# Shaping a minibinder against a heavy metal transporter

The target was a heavy metal transporter from Anaerolineaceae, or possibly one domain of it.

Target sequence: METKTYSIPNIHCMHCIKRIQEAVLAIEGVDFAEADLVSLSLTVDFEAPASDQIIRQTLEGIGYPATV

Starting binder: PSRAEIEAYADRFVEAMRKGEASPEEVAEMVANMPISREDLRALFRAMRQRAEALGSPEVEELVKEFKALALEKWQERQRRQQD

Structure prediction before any mutation:
Amino acid sequence: METKTYSIPNIHCMHCIKRIQEAVLAIEGVDFAEADLVSLSLTVDFEAPASDQIIRQTLEGIGYPATV
Amino acid sequence: PSRAEIEAYADRFVEAMRKGEASPEEVAEMVANMPISREDLRALFRAMRQRAEALGSPEVEELVKEFKALALEKWQERQRRQQD
């Protein structure tokens, strides 16, 4: 189990939060994903088959790319 | 809730969804109305995934994924109302 926090500068409202969380929680291997409007971040609990690359690719695909 | 209570809830919720006695949305609403912290919610999600995997049922695993998205959304909404 790995926990990682992503910076997502495109987060602007609660709709963004909902969309991000729904998409990331659907990834196989993700146990938890909470996005935060104040810090503009996403915290993800995941294990294989999910990976950092898959999570970043998913975020990019929905218009919310993670920086680092 | 204690860790033992979270494990008991996970078992009950997964079983209810497996039997068709409760929908993912119904279970999500129940969880969102519990006095549950963020860390307890993370523990519940993990416990439910683990139980769904132990059953070996892809159908139940999909129900748990649907539950997680709904429960987190409802839980976050409740937290915001408590701050208002």

All structures and outcomes described here are computed predictions, plausible but never measured.

## Helices 3 and 4 and the scaffold behind them

Round 1 put glutamate in place of Leu41 and leucine in place of Arg46, on binder helix 3. This binder was predicted to stick far worse than its parent, the starting design. Leu41 had rested on the target's Phe32, and Arg46 on its Met1 and Asp31. The variant could not be placed reliably, but adding negative charge and removing positive charge probably suited this acidic, aromatic surface poorly.

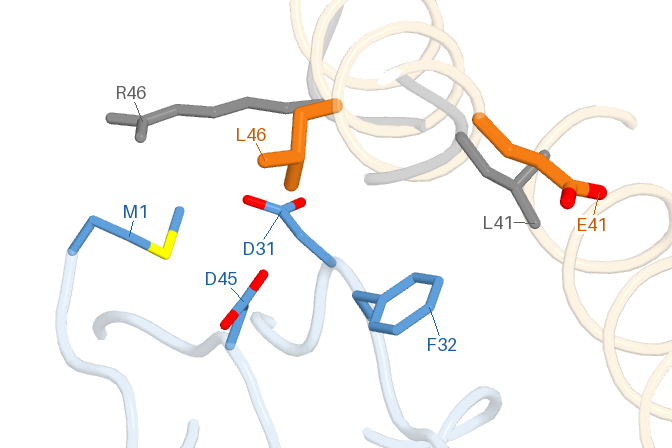
Glutamate in place of Leu41 and leucine in place of Arg46, overlaid on the parent's pose, with old side chains gray, new ones orange and target Met1, Asp31, Phe32 and Asp45 blue. Dashes in these pictures mark polar contacts in a single prediction; the description keeps to bonds found in a majority of the models.

Round 2 put arginine in place of Glu61 and methionine in place of Lys68, on helix 4. The predicted effect was to boost binding. Arg61 removed a repulsion with target Glu28 while scarcely reaching it. Met68 gave up lysine's bonds to target Val30 and Asp31 but stayed against target Leu25, a natural partner for a nonpolar chain. Either substitution may have helped, and both passed into the new parent.

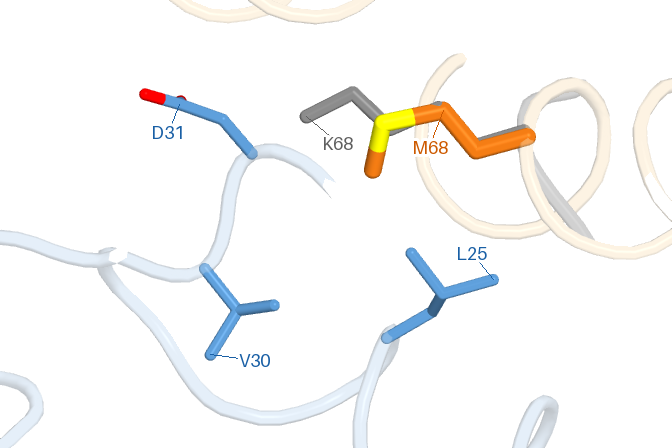
Methionine in place of Lys68, with target Leu25, Val30 and Asp31.

Round 3, with arginine in place of Ala4 and leucine in place of Met17, was computed to be affinity-neutral. Neither helix 1 position engaged the target steadily before or after, and the parent stood.

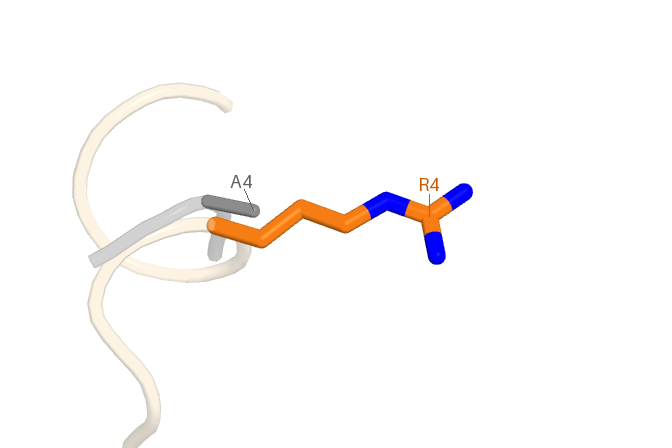
Arginine in place of Ala4, with no target residue nearby.

Round 4 tried glycine in place of Ala28 on helix 2 and alanine in place of Pro58 on helix 4. In prediction, it looked like a wash. Both sites lay outside the interface, and neither substitution was kept.

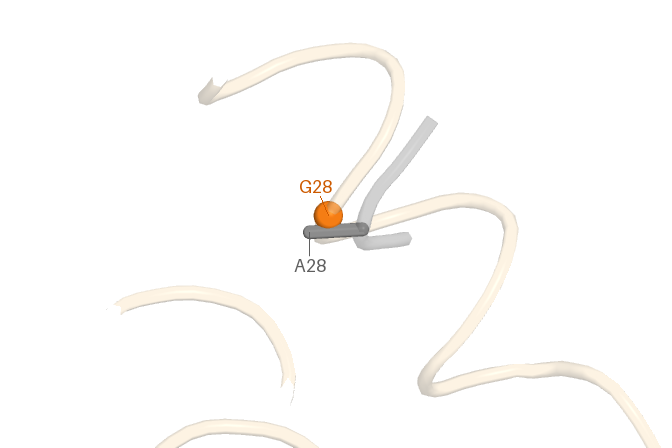
Glycine in place of Ala28, away from the target.

## Around the target's Phe32 and Glu47

Round 5 put isoleucine in place of Phe45 on helix 3 and lysine in place of Arg80 on helix 4. This sequence was predicted to bind far more loosely. Ile45 still met target Phe32, but binder Leu41 no longer did, and Lys80 only grazed target Met14, where arginine had rested. The flat ring may have organized the hydrophobic cluster better than a branched chain, although its share of the loss was not isolated.

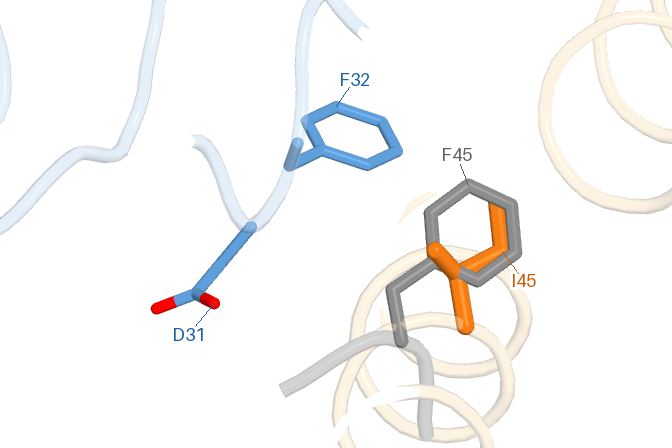
Isoleucine in place of Phe45, with target Asp31 and Phe32.

Round 6 introduced arginine in place of Lys19 (helix 1), leucine in place of Gln50 (helix 3) and alanine in place of Leu63 (helix 4). The binder bearing them was predicted to stick better, and it became the parent. Leu50 brushed target Glu47 and binder Phe45 gained contact with target Asp31, while the other substitutions lay off the interface. These small shifts did not clearly explain the gain.

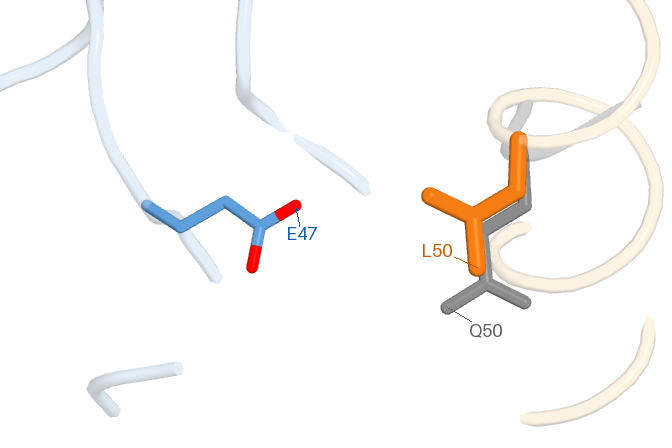
Leucine in place of Gln50, with target Glu47.

Round 7 put methionine in place of Pro1 at the binder's tip, histidine in place of Tyr9 on helix 1 and alanine in place of Pro58. The effect was to leave predicted binding about as it was. None made lasting contact with the target, and none was retained.

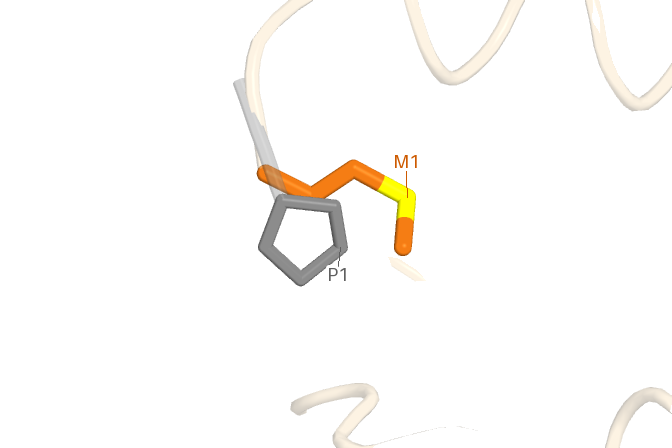
Methionine in place of Pro1, with no target residue in range.

## Helix 4 and the neighboring arginines

Round 8 combined valine in place of Leu41 with two helix 4 substitutions, valine in place of Lys65 and aspartate in place of Glu73. The combination was modelled as affinity-reducing. Val65 still touched target Ala26 but lacked lysine's hydrogen bond to that backbone and its salt bridge to target Glu28. This was a plausible cause, since Val41 and Asp73 kept their target partners, Phe32 and Lys18.

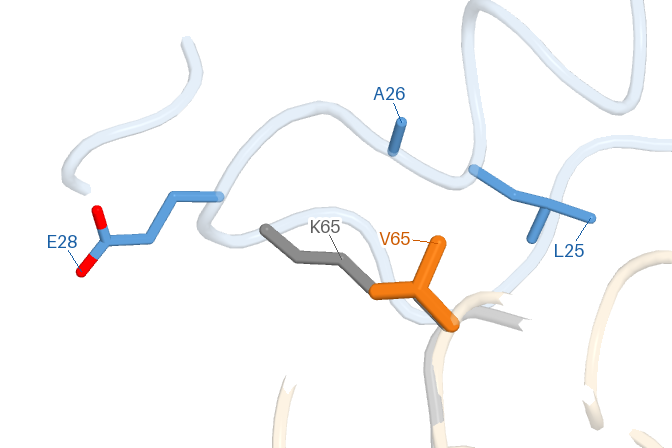
Valine in place of Lys65, with target Leu25, Ala26 and Glu28.

Round 9 put lysine in place of Arg49 and isoleucine in place of Leu50 on helix 3, and alanine in place of Leu72 on helix 4. The prediction looked like a large step backward. Arg49 had bridged target Asp31 and Glu47, whereas lysine, with its more compact charged group, lost Glu47. Alanine was too small to cover target Gln21, Phe32 and Glu34 as leucine had. Both losses probably mattered.

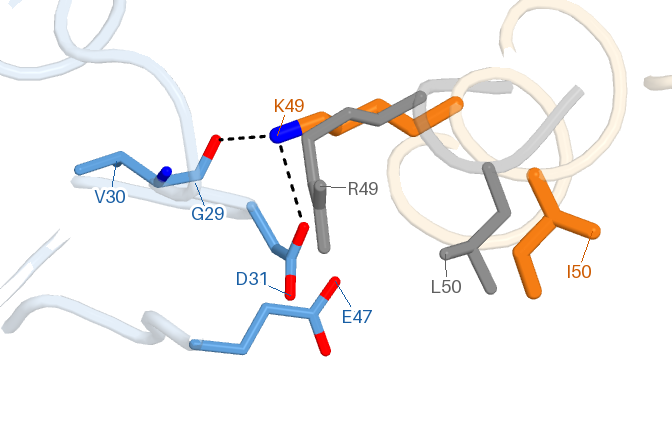
Lysine in place of Arg49 and isoleucine in place of Leu50, with target Gly29, Val30, Asp31 and Glu47.

Round 10 tested lysine in place of Arg46, aspartate in place of Arg61 and leucine in place of Gln76. The sequence was computed to bind much more loosely. Lys46 lacked the salt bridges that arginine by now made with target Asp31 and Glu47. On helix 4, Asp61 restored the repulsion with target Glu28, and Leu76 could not hydrogen-bond to target Gln21. Any of these could have contributed.

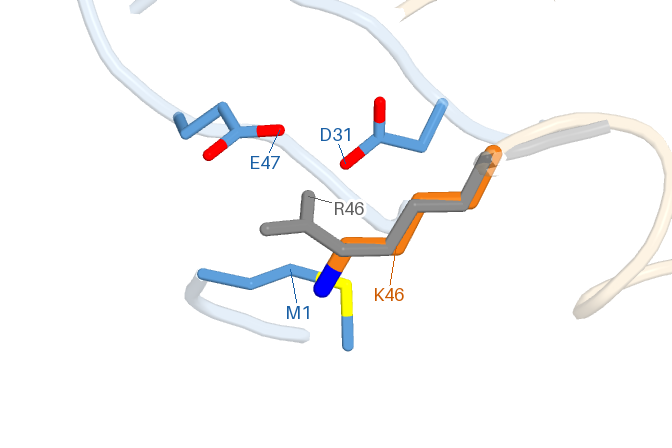
Lysine in place of Arg46, with target Met1, Asp31 and Glu47.

Round 11 put arginine in place of Glu59, lysine in place of Met68 and aspartate in place of Glu73, all on helix 4. This binder was expected to stick worse than the parent. Position 59 lay off the interface, and Asp73 still paired with target Lys18. Lys68 regained its hydrogen bond to the target's Val30 backbone, but binder Arg49 lost touch with target Gly29. Together with round 2, this suggested a preference for methionine, though Asp73 had also appeared in round 8's decline.

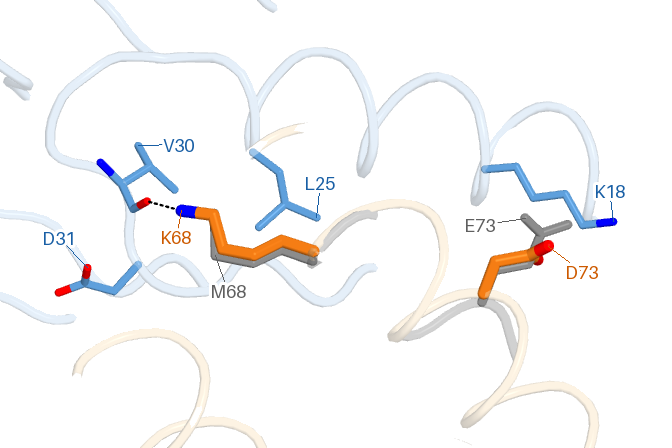
Lysine in place of Met68 and aspartate in place of Glu73, with target Lys18, Leu25, Val30 and Asp31.

## The target's acidic strands and adjoining helix

Round 12 put histidine in place of Arg38, tyrosine in place of Arg42 and lysine in place of Arg49, along helix 3. The predicted effect was to reduce binding sharply. Arg38 had paired with target Glu34, and Arg42 with target Asp45 while lying against Phe32. No dependable complex emerged, so the loss of charge pairing could only be inferred.

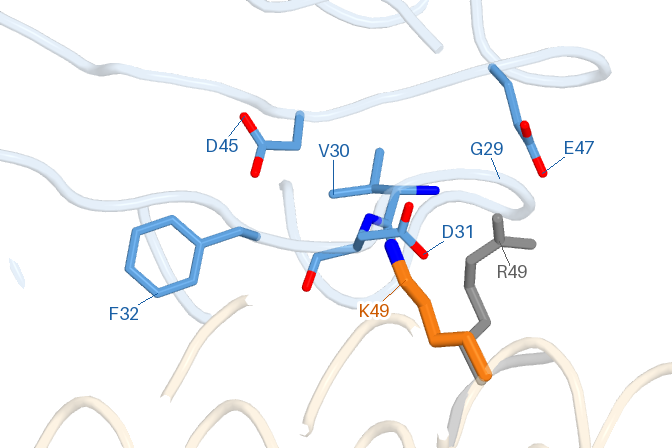
Lysine in place of Arg49, overlaid on the parent's pose, with target residues including Gly29, Asp31 and Glu47.

Round 13 brought histidine in place of Arg49 and, on helix 4, tryptophan in place of both Ala69 and Arg80. The variant was modelled as strongly affinity-reducing. Trp69 lay against target Glu22 and Leu25, and Trp80 against target Met14. His49 hydrogen-bonded to target Asp31, but this shorter, mostly neutral residue formed no salt bridge, a loss the added bulk apparently could not offset.

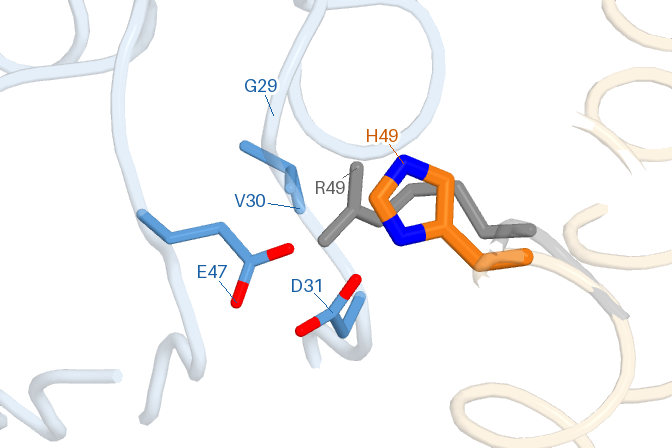
Histidine in place of Arg49, with target Gly29, Val30, Asp31 and Glu47.

Round 14 tried tyrosine in place of Phe45, lysine in place of Met68 and serine in place of Ala69. As modelled, it looked like a major setback. Tyr45 kept target Phe32 but lost Asp31, Ser69 only skimmed target Glu22 and Leu25, and Lys68 again coincided with binder Arg49 leaving target Gly29. Added polarity may have disturbed close packing at any of these sites.

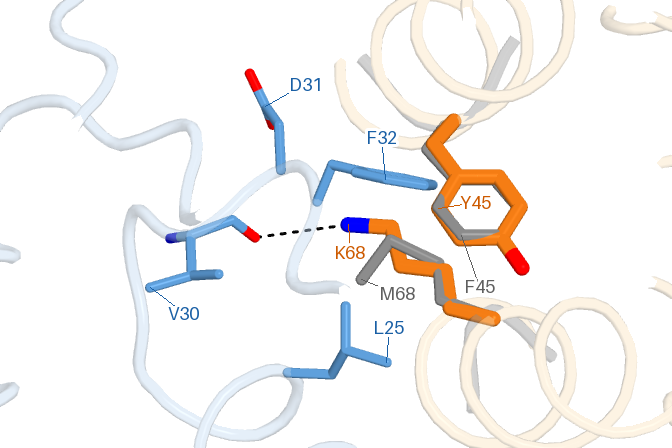
Lysine in place of Met68 and tyrosine in place of Phe45, with target Leu25, Val30, Asp31 and Phe32.

Round 15 put leucine in place of Met17 on helix 1 and glutamate in place of Met30 on helix 2. The sequence was predicted to bind about as tightly as the parent, which was retained. Neither position had a stable target partner.

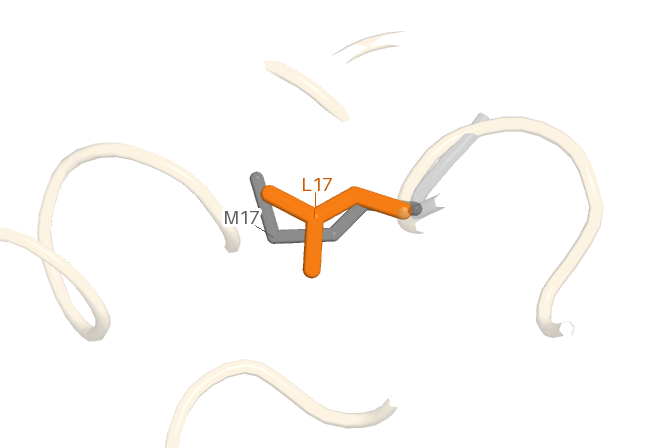
Leucine in place of Met17, with no target residue nearby.

Round 16 put tyrosine in place of Arg38 and valine in place of Arg46. The resulting binder was predicted to stick far worse. Its position on the target was uncertain, but neutral side chains could not reproduce the salt bridges to target Glu34, Asp31 and Glu47, which probably explained the decline.

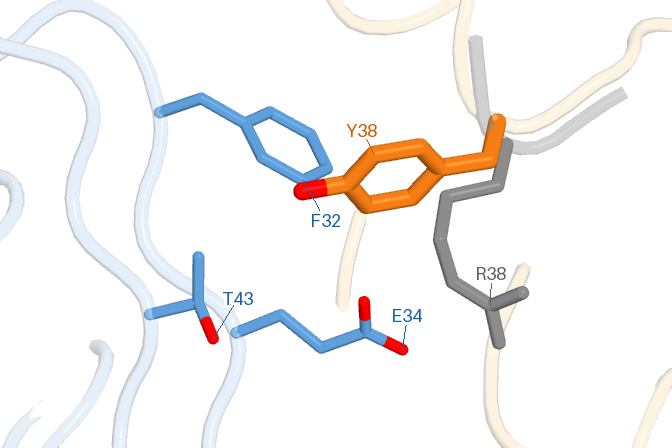
Tyrosine in place of Arg38, overlaid on the parent's pose, with target Phe32, Glu34 and Thr43.

Round 17 combined lysine in place of Arg49, phenylalanine in place of Lys65 and methionine in place of Arg80. Their computed effect was to weaken binding greatly. Lys49 met the target's Val30 backbone and formed no salt bridge. Phe65 spread over target Glu22, Leu25 and Ala26 but surrendered the pairing with Glu28, while Met80 stayed on target Met14. Lost charge pairs seemingly outweighed the new packing.

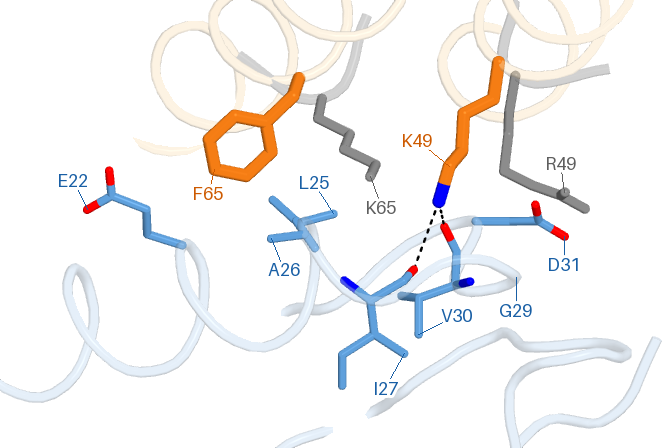
Lysine in place of Arg49 and phenylalanine in place of Lys65, with target residues including Glu22, Leu25, Ala26, Val30 and Asp31.

Round 18 put glutamine in place of Arg49, glutamate in place of Lys65 and valine in place of Ala69. The change was predicted to be affinity-reducing. Gln49 bonded only to the target's Val30 backbone, Glu65 could not pair with target Glu28, and Val69 added contact with target Leu25. Missing salt bridges were again a likely cause, though the contacts did not explain why this decline was milder than others involving Arg49.

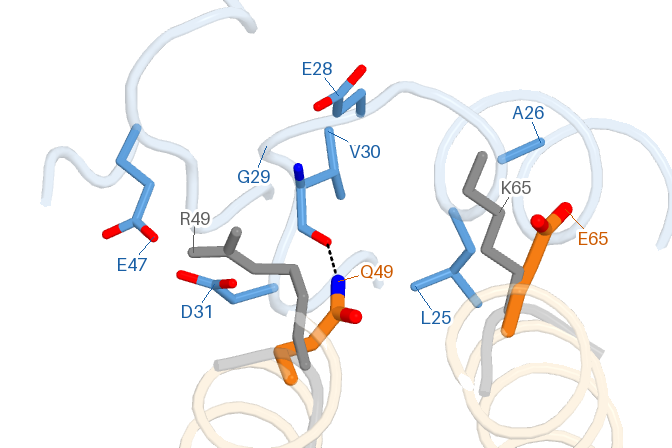
Glutamine in place of Arg49 and glutamate in place of Lys65, with target residues including Ala26, Glu28, Val30, Asp31 and Glu47.

## The whole interface

The best design was the parent established in round 6, predicted to bind far better than the start. It carried Arg61 and Met68 from round 2, together with Arg19, Leu50 and Ala63.

Final binder: PSRAEIEAYADRFVEAMRRGEASPEEVAEMVANMPISREDLRALFRAMRLRAEALGSPEVREAVKEFMALALEKWQERQRRQQD

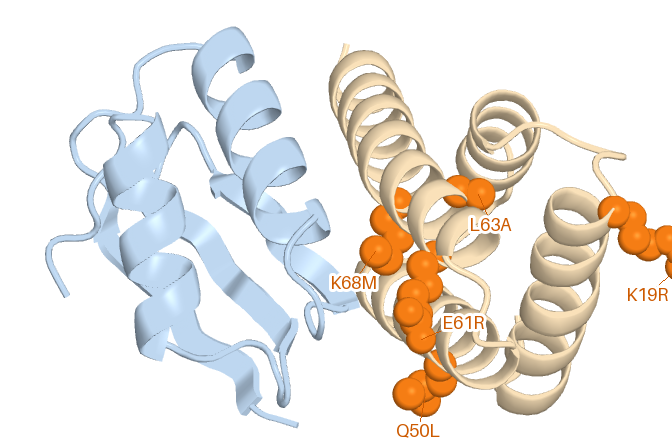
The final complex, with the target pale blue, the binder pale orange and side chains that differ from the start as orange spheres.

The predictions favored a hydrophobic center bordered by positive charge, although every round changed several residues and none proved an individual requirement. At the center, binder Leu41, Phe45 and Leu72 gathered around target Phe32, with Met68 on target Leu25. Around it, arginines at binder positions 38, 42, 46 and 49 reached target Glu34, Asp45, Asp31 and Glu47. Along helix 4, Lys65, Glu73 and Gln76 supplied polar partners for target Glu28, Lys18 and Gln21, respectively, and Arg80 lay against target Met14.

The predictions disfavored variants that replaced the helix 3 arginines, even with lysine, placed acidic residues near target Glu28, or made the central side chains smaller or more polar. Substitutions away from the interface mostly made little difference.